# Side-chain changes in a minibinder for a pathogenicity island protein

The target is a pathogenicity island protein from Flavobacteriaceae.

Target sequence: MYKITAKDIKQFLFNEDNGFLIKYHTMDGIDLVLLDKLYDILEELKMDWKYKENVPKDILHYLMTVVPGLYHDLELYKDDEETYYIYNELIYNLSIAIEMCLNPDINDPHYNTPLKELGD

Starting binder: MKKITKAMRLRIADVIVYIISYFFGKDLTPLKEKLATSGSTTVTEFLEEVEEEVDKIIDSDEELSPSEKERKKKIVKKALKALEKVFQSR

The predicted pose of the binder on its target:
């Protein structure tokens, strides 16, 4: 069974040509296709971790940089008011998804809610 | 020629250091300190100084191939062009 590695996540976020965070920080915005793929990555990690007491430190490191990284440069998008508002919502919803990806309580009534639907 | 403020200098430095921290596993405090004491007086002049200092750091990395160095420099240049556009319009 394929298992997502820290290298896979690093490449997804920081690939020099089309990394999710690289595009954002170079003012190409939040790529919605890549955002959807990020949600798929989070779903697989959540599945892999469902009964685990511990998670890999290196993967956790990369996940924990995503939301702070997006907020860090959000001000650079401020001149486009519509984009700024939309990005605030997307980042907030992603923060909820990452938190639930790490949720240890499998009896949480929202545990099986798809991560991209949690902000609905 | 747009004059650069202290706030703009700090913000530009923050963005660039943040981006390149994922390229390098080393302390970027010397870069931050050099940029904080910059004598540049315009946005364009400061961004040229930033590019020069970052290029030196990239070039000094013995673990990077020539093609990897070039790709990282392109990312930095793209980021700096975007920042110039943002801060020239403010």
């Amino acid at each position: 069974m394929y298992k997502i590695t820290a290298k896979d996540i690093k490449q997804f976020l920081f690939n020099e040509d089309n990394g999710f965070l690289i595009k954002y920080h170079t003012m190409d915005g939040i790529d919605l296709v890549l955002l959807d793929k990020l949600y798929d990555i989070l779903e697989e990690l959540k599945m892999d971790w469902k009964y685990k007491e511990n998670v890999p430190k290196d993967i956790l490191h990369y996940l924990m940089t995503v939301v702070p990284g997006l907020y860090h440069d959000l001000e650079l998008y401020k001149d486009d008011e519509e984009t700024y508002y939309i990005y605030n919502e997307l980042i907030y919803n992603l923060s909820i998804a990452i938190e639930m990806c790490l949720n240890p309580d499998i009896n949480d009534p929202h545990y099986n809610t798809p991560l991209k639907e949690l902000g609905d | 020629m747009k004059k650069i403020t202290k706030a703009m200098r700090l913000r530009i430095a923050d963005v660039i250091v943040y981006i390149i921290s994922y390229f390098f596993g080393k302390d970027l405090t010397p870069l931050k300190e050099k940029l904080a004491t910059s004598g540049s007086t315009t946005v364009t002049e400061f961004l040229e100084e930033v590019e020069e200092e970052v290029d030196k750091i990239i070039d000094s990395d013995e673990e990077l191939s020539p093609s990897e160095k070039e790709r990282k420099k392109k990312i930095v240049k793209k980021a700096l062009k975007a920042l110039e556009k943002v801060f020239q319009s403010r």

Every structure and binding effect described here is computed rather than measured.

## D14S

Does the D14S variant improve predicted binding to the target?

Result: No, a regression, so the starting design remains the reference. On binder helix 1, D14 only grazes the target's H72, yet with serine the binder has no reliably modelled pose. So faint a contact doesn't explain the loss.

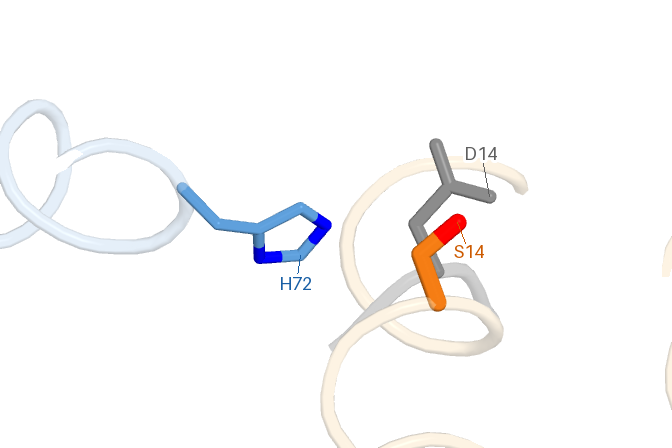
D14S beside target H72, with the old side chain in gray, the new one in orange and the target's residues in blue. Here and below, any dashes link polar atoms that lie close in one sampled model; the text follows the consensus of the predictions, so the two can differ.

## A82G

Is predicted binding better after A82G, or not?

Result: Not better; about the same, and the reference stays. A82, on binder helix 4, rests against target M27, which glycine hardly reaches. Binder A79 picks up target T26, while binder R11 and V15 lose contacts with target D73, and binder R90 loses its salt bridge to target E75. The alanine methyl appears dispensable.

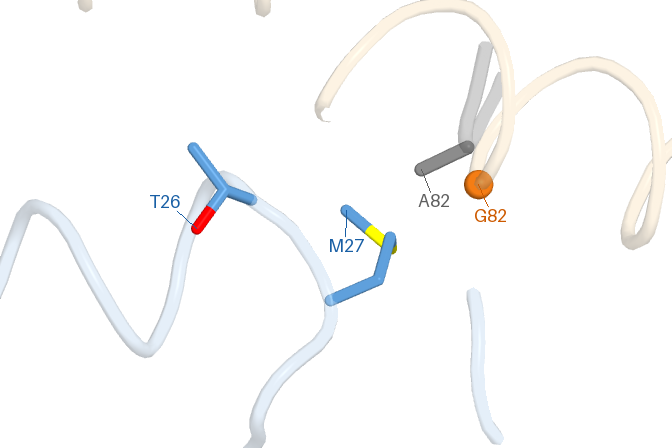
A82G with target T26 and M27.

## V86A

Is V86A a gain or a loss for predicted binding?

Result: Seemingly a loss. V86, on binder helix 4, brushes target M27 and L76, and trimming it to alanine leaves the pose uncertain. Valine may help cover this hydrophobic patch despite its light contact.

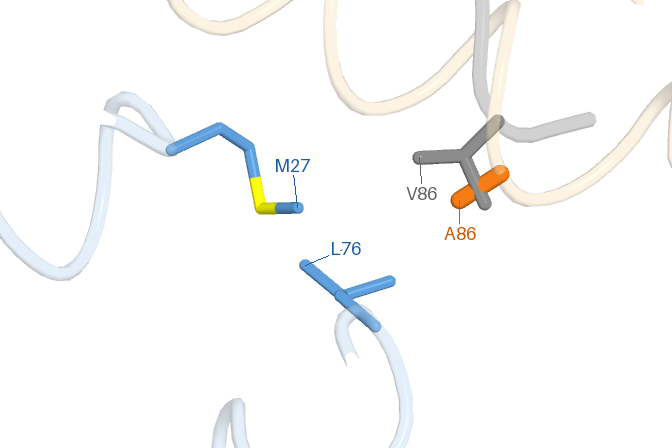
V86A with target M27 and L76.

## R90L

Does R90L represent an improvement in modelled binding?

Result: No, a large regression. In the binder's terminal loop, R90 forms salt bridges with target E75 and D79 and a hydrogen bond to the E75 backbone. A leucine side chain can do neither, which probably explains why the variant has no dependable pose.

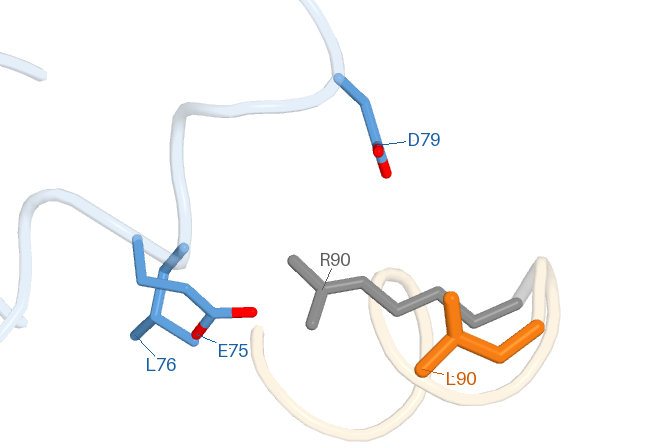
R90L laid onto the reference's pose, with target E75, L76 and D79.

## Y22D

Is binding expected to be better after Y22D, or not?

Result: Not. It's far worse. Y22, on binder helix 1, lies against target F14 and hydrogen-bonds to target T65. With aspartate, no convincing complex emerges. A short, charged side chain is likely a poor substitute for a ring beside phenylalanine.

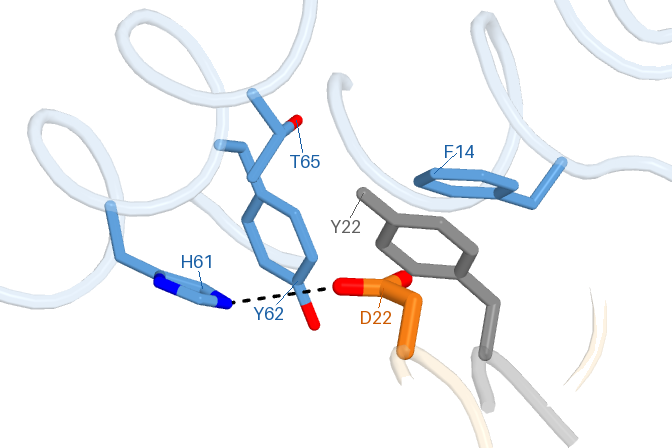
Y22D with target F14, H61, Y62 and T65.

## F87L

Would F87L be a gain or a loss for computed binding?

Result: Apparently a loss. F87, on binder helix 4, presses against target L76, and the leucine variant cannot be placed with confidence. Leucine is also hydrophobic, so the ring's size or shape may be what matters.

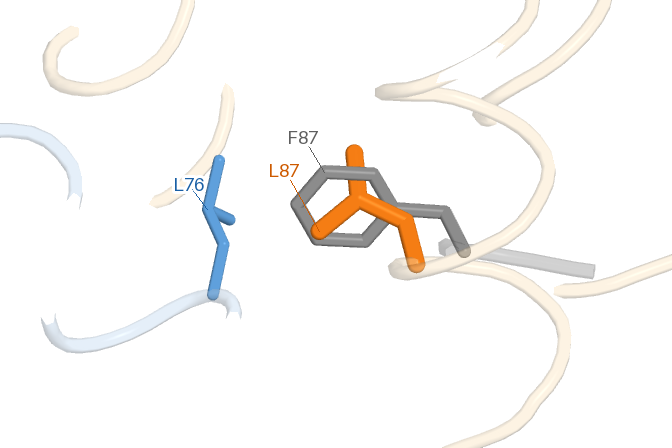
F87L with target L76.

## R71L

Does the R71L variant improve predicted binding?

Result: No, a regression. R71, on binder helix 4, only skims target E16 and D17, but with leucine the pose becomes doubtful. Opposite charges attract without close contact, so arginine may suit this acidic loop even at a distance.

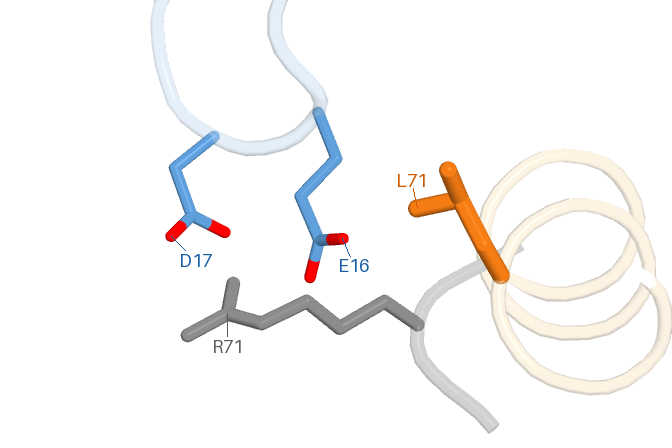
R71L with target E16 and D17.

## A82M

Is modelled binding better after A82M, or not?

Result: Not. It's much worse. Binder A82 fits against target M27, whereas methionine leaves no trustworthy pose. Since glycine is tolerated here, the likely problem is too little room for a long side chain.

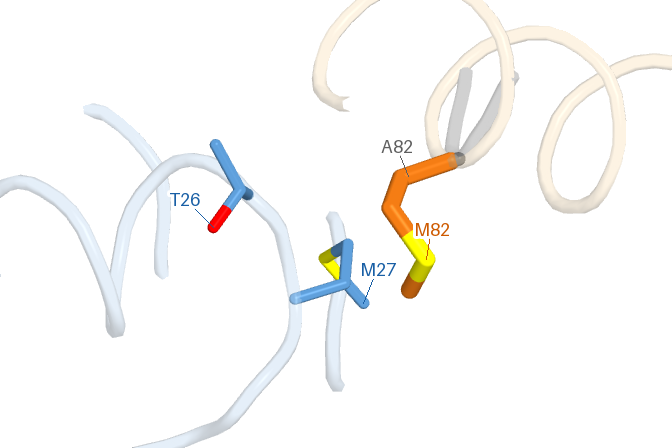
A82M laid onto the reference's pose, with target T26 and M27.

## A79T

Is A79T a predicted gain or loss for binding?

Result: Seemingly a loss. A79, on binder helix 4, lightly touches target T26, and the threonine variant has no clear placement. Its branched, polar side chain may crowd the site or suit the helix less well.

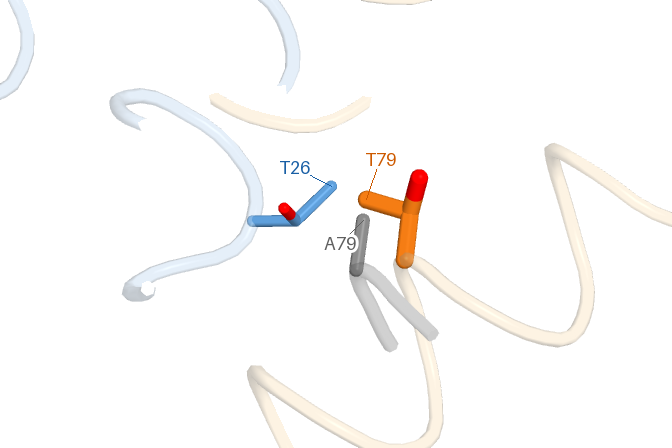
A79T with target T26.

## I57L

Does I57L represent an improvement in computed binding?

Result: Yes, an improvement, and this variant becomes the reference. Position 57 sits on binder helix 3, where neither side chain keeps contact with the target. The contacts don't explain the gain, though leucine may favor the helix or the binder's internal packing.

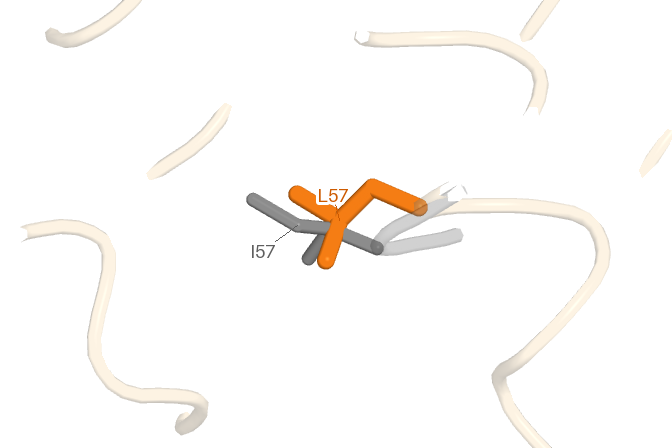
I57L, with no target residue close enough to draw.

## I75Y

Is predicted binding better after adding I75Y, or not?

Result: Not. It's worse than the I57L reference. I75, on binder helix 4, sits against target E16 and I22. Tyrosine keeps I22 but trades E16 for target T26, while binder A82 and V86 gain packing on target T26 and M27, respectively. The added contacts evidently don't compensate, perhaps because isoleucine fits better beside E16.

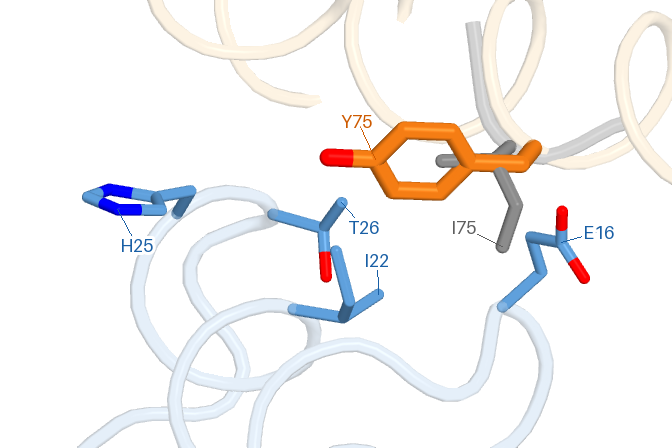
I75Y with target E16, I22, H25 and T26.

## K78M

Would K78M be a gain or a loss for modelled binding?

Result: Seemingly a large loss. The binder's K78, on helix 4, leans on target T26 and forms a salt bridge with target D28. Methionine offers similar length without the charge, and the pose becomes unreliable. That suggests the amino group matters.

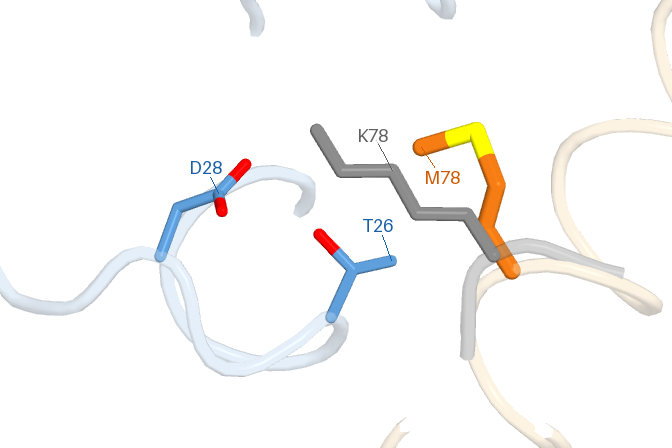
K78M with target T26 and D28.

## V15K

Does the V15K variant improve predicted binding?

Result: No, a large regression. V15, on binder helix 1, nestles against target D73 and L76. Lysine could in principle pair with D73, yet no credible pose results. The site probably needs a compact, nonpolar group.

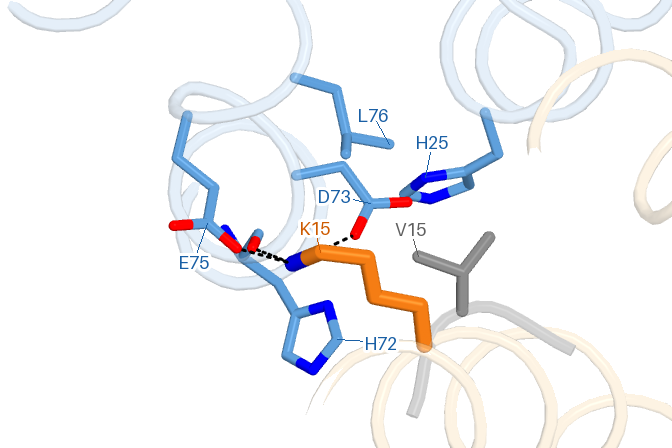
V15K with target H25, H72, D73, E75 and L76.

## F23Y

Is computed binding better after F23Y, or not?

Result: Not. It's worse. On binder helix 1, both rings lie against target E16, so the contacts don't account for the difference. One possibility is that the added hydroxyl is costly to bury.

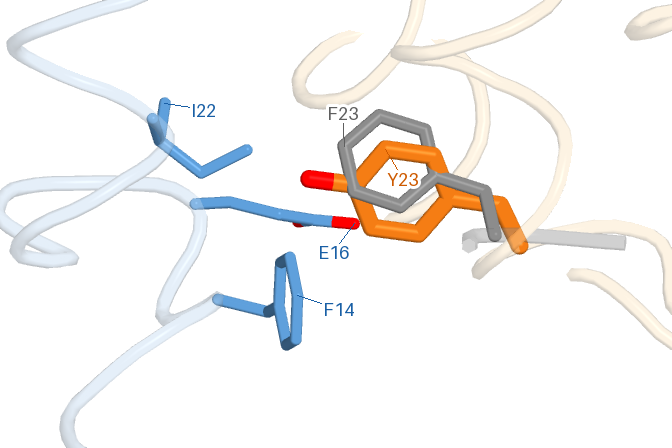
F23Y with target F14, E16 and I22.

## R90Y

Is R90Y a gain or a loss for predicted binding?

Result: Apparently a large loss. Tyrosine can hydrogen-bond, but it cannot replace binder R90's salt bridges to target E75 and D79, and the pose is uncertain. As with leucine, the missing charge is the likely cause.

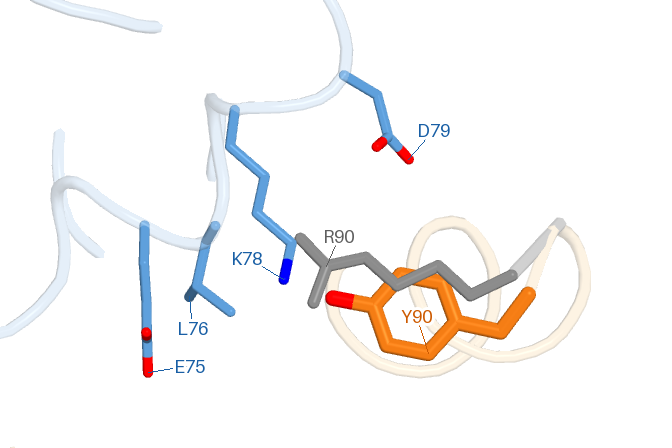
R90Y with target E75, L76, K78 and D79.

## K72I

Does K72I represent an improvement in modelled binding?

Result: Yes, a large improvement, and the reference now carries I57L and K72I. K72, on binder helix 4, forms a salt bridge with target E16, whereas isoleucine makes no lasting target contact. Other binder residues engage instead: F23 meets target F14, R71 settles against target E16, and K74 forms a salt bridge with target D17. The change may let this part of the binder seat better along the acidic loop.

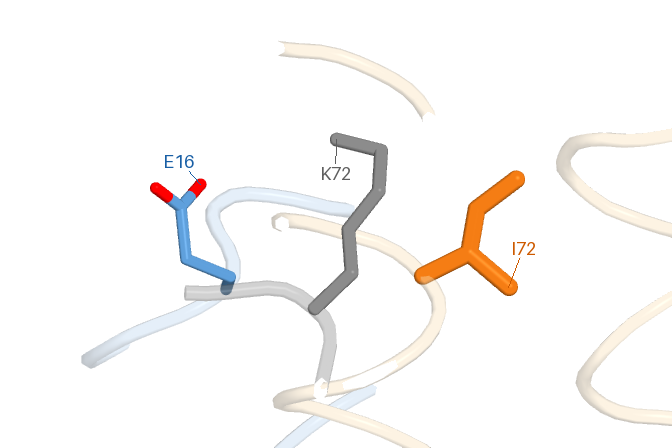
K72I with target E16.

## R90Y on the K72I reference

Is predicted binding better after R90Y in this background, or not?

Result: Not. It's far worse, and the reference stays. Binder Y90 packs against target D79 and hydrogen-bonds to it, but arginine's salt bridges to target E75 and D79 are gone, along with its bond to the E75 backbone. Binder R11 also loses its salt bridge to E75. Removing a positive charge from beside the target's K78 apparently cannot make up for this.

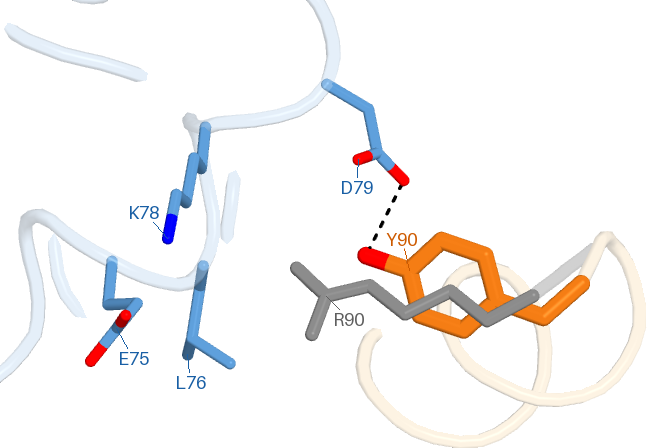
R90Y with target E75, L76, K78 and D79.

## What this target wants from a binder

The best design carries I57L and K72I and is predicted to bind far better than the start, with a confidently modelled interface.

Final binder: MKKITKAMRLRIADVIVYIISYFFGKDLTPLKEKLATSGSTTVTEFLEEVEEEVDKLIDSDEELSPSEKERIKKIVKKALKALEKVFQSR

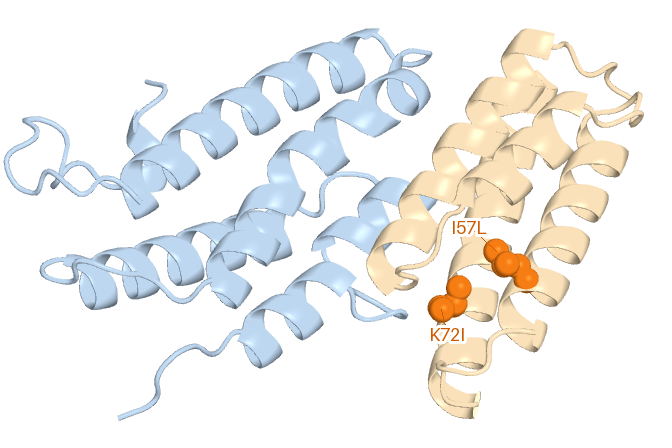
The whole final complex, with the target in pale blue, the binder in pale orange and the I57L and K72I side chains as orange spheres.

The predictions favor an interface carried by binder helices 1 and 4, with a closely fitted, largely hydrophobic middle. On helix 1, that means compact V15 against target D73 and L76, and aromatic Y22 and F23 around target F14. Binder Y18 and I19 also contact the target, though no variant tests them. On helix 4, it means I75 against target E16 and I22, small residues at 79 and 82, V86 on target M27, and the F87 ring on target L76.

Around that middle, the predictions favor positive charges facing acidic parts of the target. Binder R90 pairs with target E75 and D79, with binder R11 also reaching E75. Binder R71 and K74 pair with target E16 and D17, respectively, and binder K78 hydrogen-bonds to the E16 backbone. Not every salt bridge is worth keeping, however: isoleucine is preferred over lysine at binder position 72. Like leucine at 57, it helps without steadily touching the target.

In the binder, the predictions argue against removing the charge at 14, 71, 78 or 90, adding charge at 15 or 22, enlarging 23, 75, 79 or 82, and shrinking 86 or 87.